# Varying an antibody Fv against a Micrococcales alcohol dehydrogenase

The antibody covers a mixed surface on its target, an alcohol dehydrogenase from Micrococcales (the sequence may be a single domain of it). A helix presents two arginines and a histidine, strands contribute tyrosines and leucines, and the surrounding loops add more arginines, a proline and aromatic rings.

Target sequence: MRRCSRTACAAEAVATLTYDYADSMAVLGPLAFTREPHSYDLCARHAERTSAPRGWQIIRHVTLGEVGFTA

Starting Fv: VH: EVQLVQSGAEVKKPGSSVKVSCKASGGTFSKSIISWVRQAPGQGLEWMGVITLQFGTINYAQKFQGRVTITADESTSTAYMELSSLRSEDTAVYYCARGGNNPADYSGFLYWGQGTLVTVSS VL: NFMLTQPHSVSESPGKTVTISCTRSSGSIGIQYVQWYQQRPGSAPTTVIYDDDYRHSGVPDRFSGSIDSSSNSASLTISGLKTEDEADYYCQSYDISTYELVFGGGTKLTVL

Folding the sequences together gives this model.
């Protein structure tokens, strides 16, 4: 079982946040098949509230909680 | 496990500058999000700015824009805050504070340095 | 941007429960996480609650955080109050529109 990477969070991960340095983008999408460098698995709660620093965009490929995906 | 150790107290004259260091141990420094927060005597906490090392981005509170410079040296795992054009109202304890290792953790702090007293007096 | 308002002081007896409020002046309290920091006299702050209701490592389970959307506030609740809980407590949130961190004014907790 993959866990949320937020410090001290024990919830199951449902999304993967990946940073793209070349384009200054933080991409939030479905849970990736494999772990990649510069990616972070997040539970639904932490995925919904992810922000990016000034000068970066967060790109959401899937709106978690609204689409109701199960597996 | 993460520890932040700051440089010692300083006494400064008005118009000069101060540079406070914050050496990190534990965790991964290159993924650190390090803020500087100050506290004037008897007052509350005031955020000054942040450096996000993984992205190489810096953001300053509007109040300090133009007077504060935040830098880091990865080879020594040390962050720095420099405040220029000091005035008596800049007398405060200056803290470094760090979020977790995830760059999305920049909204708050889990670890605090011990503080550095900067006294500005004629 | 917004302000976070805390009562200036609260007091309560050992063994009792105290709640410290943190009210956001504009925009929803739930739009960003709220943290709580404890500062004992002469010491650096330490983190007790982050992400609204997660206790930081080593924080006793008698500390809890909560959000109340109807009053647009966060709360820190300390049950089984002990004399070592006497400290200043600060809430903090993030202003996504300015990219600045915002602290509440702080609350002095006295345990009598």
């Amino acid at each position: 079982m993959r866990r949320c990477s937020r410090t001290a969070c024990a919830a199951e991960a449902v999304a993967t946040l990946t940073y793209d340095y070349a384009d200054s983008m933080a991409v939030l999408g479905p849970l990736a098949f494999t772990r990649e460098p510069h990616s972070y698995d997040l539970c639904a709660r932490h995925a919904e509230r992810t922000s990016a620093p000034r000068g970066w965009q967060i790109i959401r490929h899937v709106t978690l909680g609204e689409v109701g995906f199960t597996a | 496990e993460v520890q932040l150790v700051q440089s010692g107290a300083e006494v400064k004259k008005p118009g000069s500058s101060v540079k406070v260091s914050c050496k990190a141990s534990g965790g991964t420094f290159s993924k650190s999000i390090i803020s500087w927060v100050r506290q004037a005597p008897g007052q509350g906490l005031e955020w000054m700015g942040v450096i996000t090392l993984q992205f190489g981005t810096i953001n300053y509170a509007q109040k300090f824009q133009g007077r504060v410079t935040i830098t880091a040296d990865e080879s020594t795992s040390t962050a720095y805050m420099e405040l220029s054009s000091l005035r008596s109202e800049d007398t405060a304890v200056y803290y470094c504070a760090r979020g977790g290792n995830n760059p999305a953790d920049y909204s708050g702090f889990l670890y605090w340095g011990q503080g550095t007293l900067v006294t500005v007096s004629s | 941007n917004f302000m976070l308002t805390q009562p200036h002081s609260v007091s309560e007896s050992p063994g009792k429960t105290v709640t410290i409020s943190c009210t956001r002046s504009s925009g929803s309290i739930g739009i960003q996480y709220v943290q709580w920091y404890q500062q004992r006299p002469g010491s650096a702050p330490t983190t007790v609650i982050y992400d609204d209701d997660y206790r930081h490592s080593g924080v006793p389970d008698r500390f809890s955080g909560s959000i109340d959307s109807s009053s647009n506030s966060a709360s820190l609740t300390i049950s089984g109050l002990k004399t070592e809980d006497e400290a200043d407590y600060y809430c903090q949130s993030y202003d996504i529109s300015t990219y600045e961190l915002v602290f509440g004014g702080g609350t002095k907790l006295t345990v009598l």

All structures and binding outcomes here are in silico predictions from a model of the interface, not measurements. Numbering runs sequentially along each chain and follows no antibody scheme. Antibody residues are marked heavy-chain or light-chain, and the rest belong to the target. Each mutant is made from, and compared with, the baseline, meaning the best design so far.

At the outset, CDR-H2 lies against the target's Tyr19, Tyr21, Pro53 and Trp56. CDR-H3 stretches from Ser5 and Arg6 to the loop around Ser51, while CDR-L1 and CDR-L2 meet the helix at Arg45, His46 and Arg49.

## The heavy chain beside Thr7 and Arg54

Heavy-chain G100A, in CDR-H3, leaves predicted binding unchanged. Glycine only grazes Thr7, and alanine's extra methyl group reaches nothing new. Hydrogen bonds to Tyr21 and Ser5 and a contact with Cys9 drop out elsewhere, at no evident cost. The starting design remains the baseline.

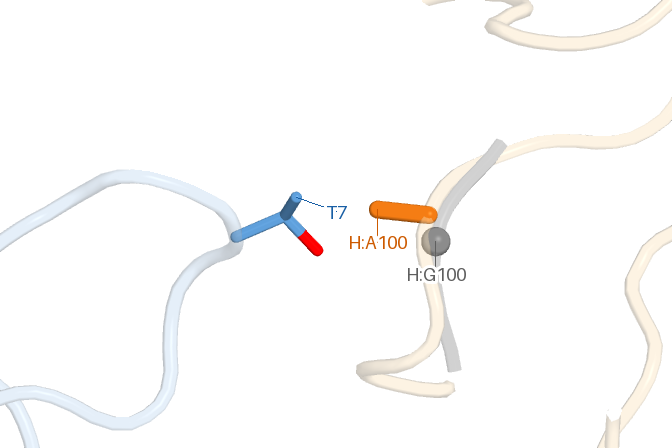
Heavy-chain G100A beside Thr7, with the old side chain in gray, the new one in orange and target residues in blue. Throughout, dashed lines are the polar contacts of just the one model drawn; the discussion ignores those that don't recur across predictions.

Heavy-chain N59K, in CDR-H2, is predicted to diminish binding. The asparagine rests against Arg54 and hydrogen-bonds to it. The mutant cannot be placed reliably on the target, so its contacts are unknown, but a positive lysine plausibly makes a poor neighbor for an arginine. Asparagine stays.

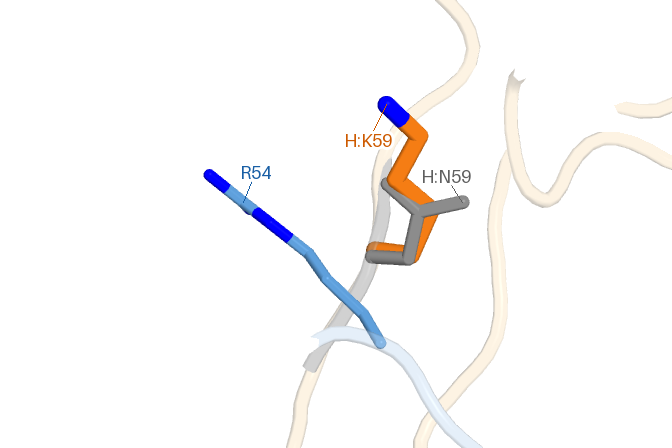
Heavy-chain N59K with the target's Arg54.

## The light chain on the helix

Light-chain Y33F, in CDR-L1, gives a better predicted binder. Tyrosine lies against His46 and Arg49 and hydrogen-bonds to the backbone of Arg45. Phenylalanine lacks the hydroxyl for that bond but packs against all three residues. The site seems to suit a plain ring, even though CDR-H3 loses hydrogen bonds to Arg6 and Ala52. This mutant becomes the baseline.

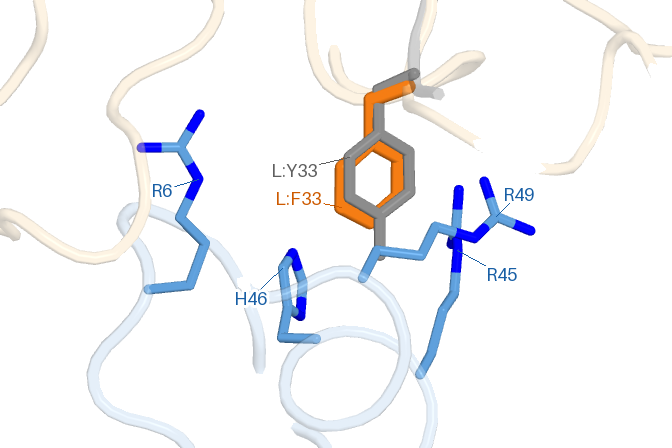
Light-chain Y33F among Arg6, Arg45, His46 and Arg49.

Combining light-chain F33Y with light-chain D52T reduces predicted binding. In the baseline, the phenylalanine sits on the helix and the CDR-L2 aspartate forms salt bridges with Arg45 and Arg49. The mutant's modelled placement is too uncertain to interpret. Neutral threonine cannot make salt bridges, which may matter, but this pair does not separate the lost charge from the restored hydroxyl. Neither mutation is kept.

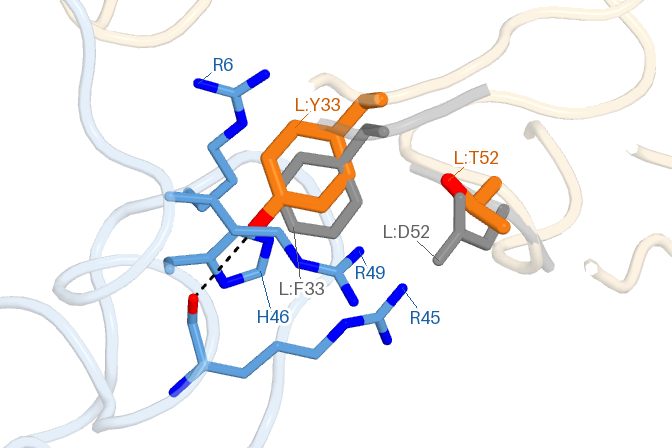
Light-chain F33Y and D52T with Arg6, Arg45, His46 and Arg49.

## Around Arg6 and the Pro53 loop

Together, heavy-chain T52I and A104D are predicted to boost binding. In CDR-H2, threonine hardly reaches Pro53, whereas the larger, nonpolar isoleucine settles against its ring. In CDR-H3, alanine offers a backbone hydrogen bond to Tyr19. The aspartate instead makes both a backbone hydrogen bond and a salt bridge with Arg6, and also touches Leu17. Nearby, heavy-chain Tyr106 gains hydrogen bonds to Ser51.

Better packing and charge pairing are both reasonable explanations, and neither mutation can take the credit alone. Both enter the baseline.

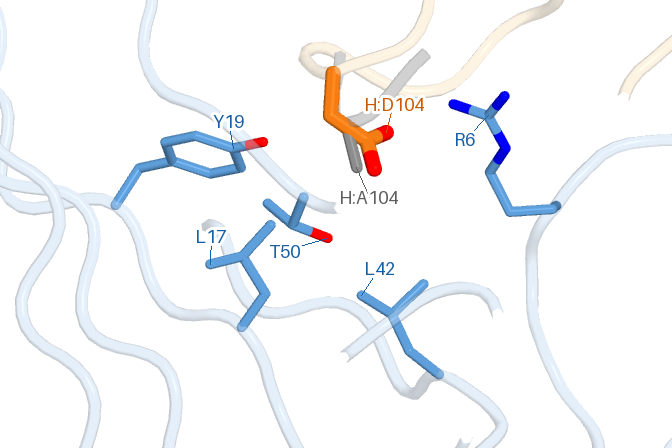
Heavy-chain A104D with Arg6, Leu17, Tyr19, Leu42 and Thr50.

With heavy-chain Y106T, predicted binding is about the same. This CDR-H3 tyrosine hydrogen-bonds to Ser51 and the backbone of Ala52 and leans on Pro53, while threonine holds no lasting contact. Heavy-chain Asp105 and Asn102 pick up packing against Arg6, which may compensate. The baseline keeps tyrosine.

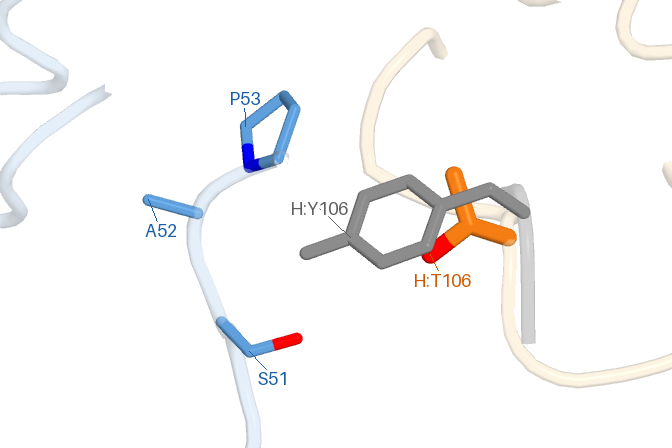
Heavy-chain Y106T beside Ser51, Ala52 and Pro53.

The heavy-chain double mutant F55T and Y106T is neither favored nor disfavored by the calculation. The CDR-H2 phenylalanine touches Tyr19, Tyr21, Pro53 and Trp56, of which threonine retains only Trp56, and heavy-chain Thr106 merely brushes Ser51. New packing of heavy-chain Thr57 on Pro53 and heavy-chain Asn102 on Tyr40 may offset some of this, but the contacts do not fully explain why both rings can go. The baseline stands.

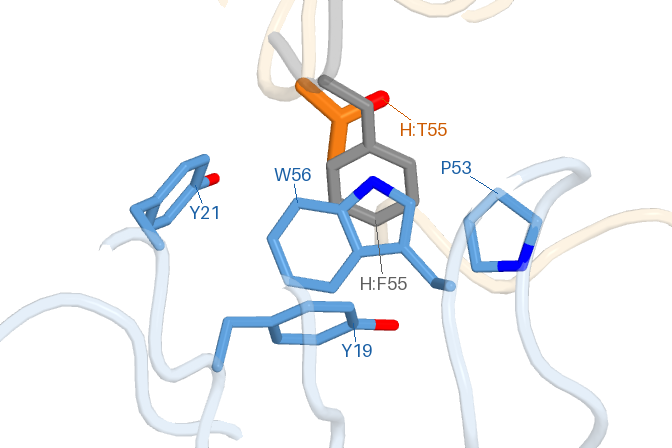
Heavy-chain F55T with Tyr19, Tyr21, Pro53 and Trp56.

Light-chain D51F, in CDR-L2, is predicted to bind far worse. The aspartate forms a salt bridge with Arg6 and a hydrogen bond with His46. Phenylalanine presses against both residues and keeps a backbone hydrogen bond to Arg45, but it cannot replace either side-chain bond. Heavy-chain Asp104 also loses its backbone hydrogen bond to Arg6. The likely lesson is that nonpolar bulk cannot stand in for a carboxylate in this polar, positive site. Aspartate is retained.

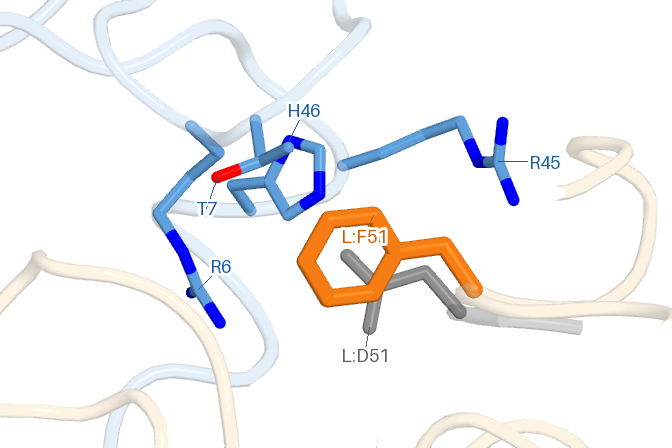
Light-chain D51F among Arg6, Thr7, Arg45 and His46.

Heavy-chain N102P, in CDR-H3, makes little difference to predicted binding. Asparagine hydrogen-bonds to Ser5, whereas proline, which has no donor, rests on Tyr40. Its neighbors adjust: heavy-chain Pro103 trades Tyr19 for Ser5 and Leu42, and heavy-chain Asp104 swaps a hydrogen bond to Arg6 for one to Thr7. The exchanges appear to balance, and the mutation is not carried forward.

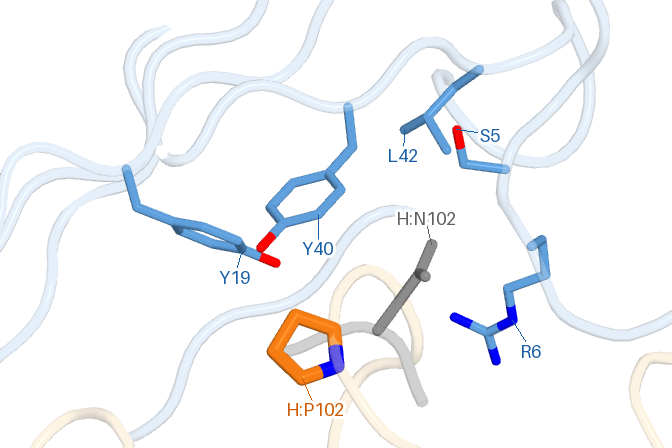
Heavy-chain N102P with Ser5, Arg6, Tyr19, Tyr40 and Leu42.

Heavy-chain Y106V yields a poorer predicted binder. Valine gives up tyrosine's hydrogen bonds and its contact with Pro53, and only skims Ser51. Yet similarly sized threonine loses those interactions without penalty, so the contacts do not explain the difference. Perhaps a small side chain here is better tolerated when it is polar. Tyrosine stays.

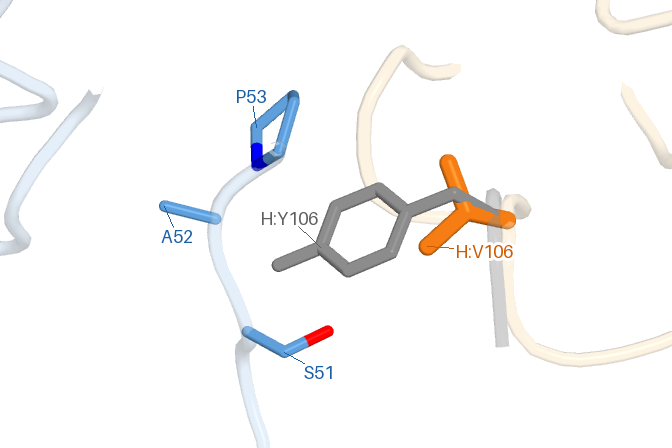
Heavy-chain Y106V beside Ser51, Ala52 and Pro53.

Predicted binding holds steady with heavy-chain Y106F. The hydrogen bonds to Ser51 and Ala52 disappear, but the ring lies along both residues and Pro53, and heavy-chain Thr57 gains contacts with Pro53 and Trp56. Tyrosine's hydroxyl therefore looks dispensable. With nothing gained, the baseline is unchanged.

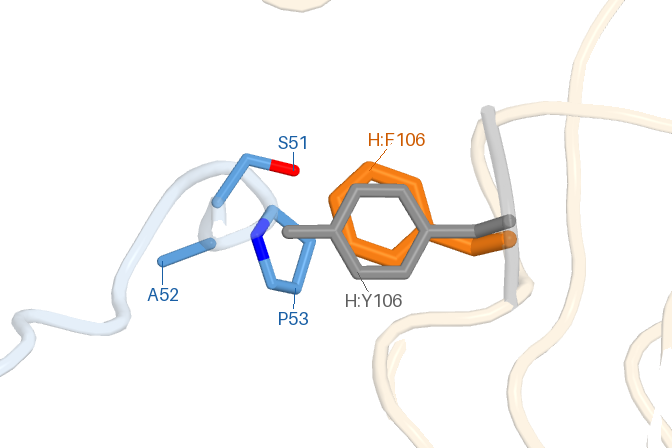
Heavy-chain Y106F beside Ser51, Ala52 and Pro53.

## CDR-L1 and Arg49

Light-chain F33Y, made on its own, is disfavored by the calculation. Both rings touch His46 and Arg49, but tyrosine contacts Arg6 in place of Arg45, and light-chain Gln32 loses its hydrogen bond to the backbone of Arg49. The hydroxyl may shift how the loop sits on the helix. Phenylalanine is kept.

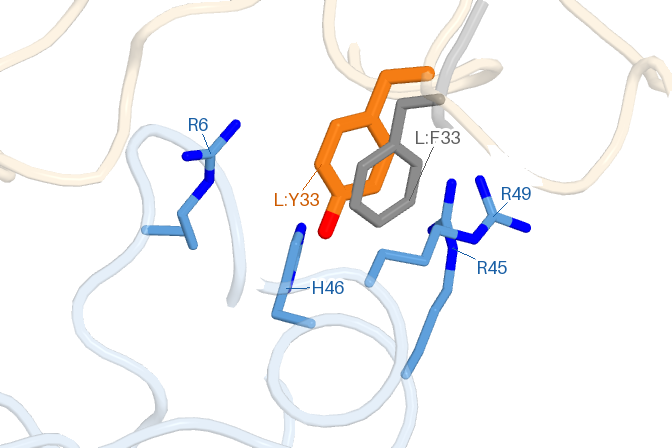
Light-chain F33Y with Arg6, Arg45, His46 and Arg49.

The light-chain G30K mutant is predicted to bind about as well as the baseline. Glycine and lysine make the same hydrogen bond to Arg49 through their backbone. Such a bond needs no particular side chain, which probably explains the tolerance for so large a change. Glycine remains.

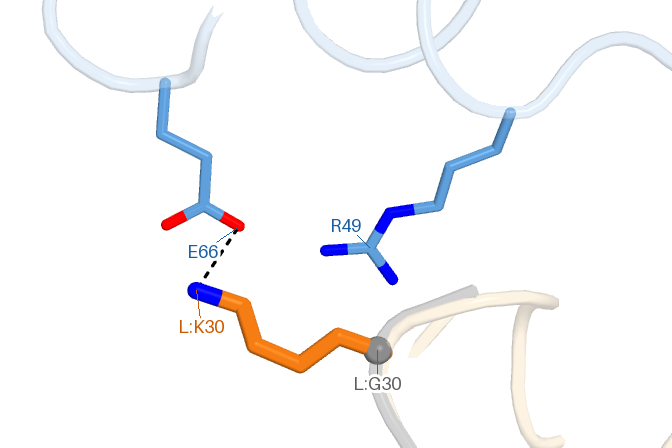
Light-chain G30K with the target's Arg49 and Glu66.

## The aromatic patch and the helix

Heavy-chain F55L improves predicted binding. Leucine touches the same residues as phenylalanine: Tyr19, Tyr21, Pro53 and Trp56. Next door, heavy-chain Gln54 now bonds to Tyr21 through its backbone instead of its side chain, and CDR-H3 gains packing on Tyr40 and Arg6.

One reading is that leucine is large enough to span this hydrophobic patch, which threonine is not, yet compact enough to let neighboring residues settle. This mutant is the new baseline.

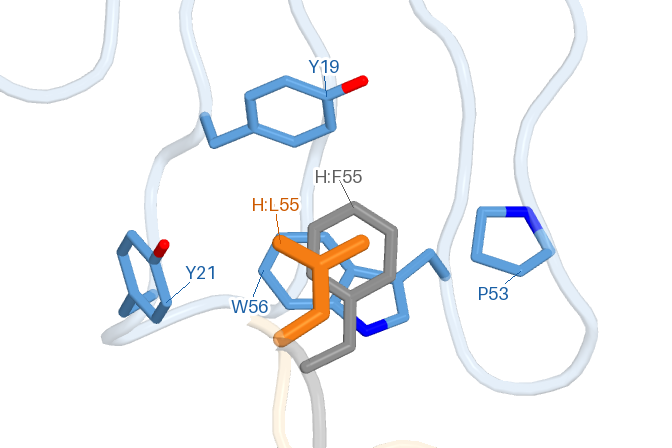
Heavy-chain F55L with Tyr19, Tyr21, Pro53 and Trp56.

On this baseline, light-chain F33Y is again predicted to diminish binding. The ring once more exchanges Arg45 for Arg6, and this time both light-chain Gly30 and light-chain Gln32 lose their hydrogen bonds with Arg49. Seeing the same preference in different backgrounds suggests that it arises locally, at the helix. Phenylalanine stays.

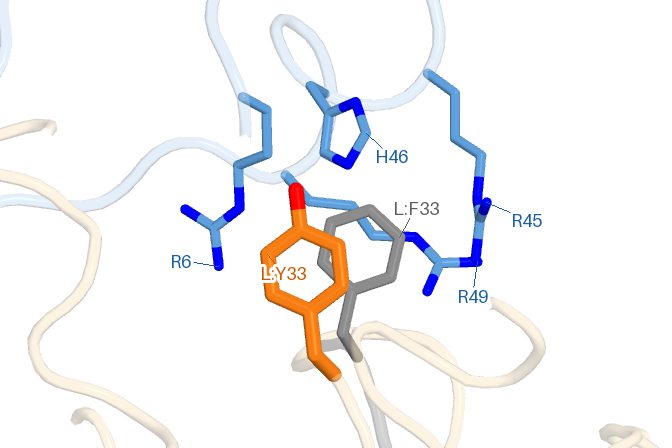
Light-chain F33Y among Arg6, Arg45, His46 and Arg49.

Heavy-chain Q54E, in CDR-H2, leaves predicted binding essentially unchanged. Glutamate has nearly the shape of glutamine and preserves both the backbone hydrogen bond to Tyr21 and the side-chain bond to Tyr40. Either residue can accept a bond from a tyrosine hydroxyl, so the charge seems to add little. The baseline keeps glutamine.

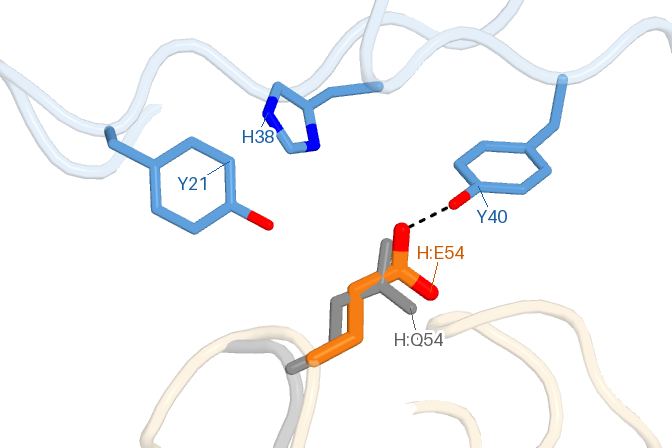
Heavy-chain Q54E with Tyr21, His38 and Tyr40.

## The whole interface

The best design of the series carries heavy-chain T52I, F55L and A104D with light-chain Y33F. It is predicted to bind far better than the starting Fv, and its interface is modelled with confidence.

Its sequence: VH: EVQLVQSGAEVKKPGSSVKVSCKASGGTFSKSIISWVRQAPGQGLEWMGVIILQLGTINYAQKFQGRVTITADESTSTAYMELSSLRSEDTAVYYCARGGNNPDDYSGFLYWGQGTLVTVSS VL: NFMLTQPHSVSESPGKTVTISCTRSSGSIGIQFVQWYQQRPGSAPTTVIYDDDYRHSGVPDRFSGSIDSSSNSASLTISGLKTEDEADYYCQSYDISTYELVFGGGTKLTVL

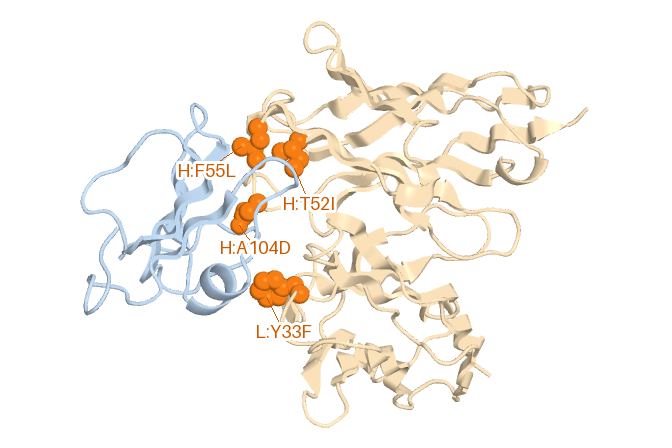
The whole final complex, with the target in pale blue, the antibody in pale orange and the side chains that differ from the start as orange spheres.

The predictions favor acidic side chains facing the target's Arg6 and its helix. Arg6 pairs with light-chain Asp51 and heavy-chain Asp104 and Asp105, while light-chain Asp52 and Asp53 pair with Arg49 and Arg45, respectively. They also favor well-fitted nonpolar groups: phenylalanine at light-chain 33 on the helix, leucine at heavy-chain 55 in the aromatic patch, and isoleucine at heavy-chain 52 against Pro53. The evidence supports that isoleucine and heavy-chain Asp104 only as a pair.

There is latitude at heavy-chain 54, 100 and 102 and light-chain 30, at least for the substitutions tried, and heavy-chain 106 accepts tyrosine, phenylalanine or threonine. The calculation disfavors valine at that position, lysine at heavy-chain 59 beside Arg54, and tyrosine at light-chain 33. Above all, it disfavors replacing light-chain Asp51 with a bulky, uncharged phenylalanine.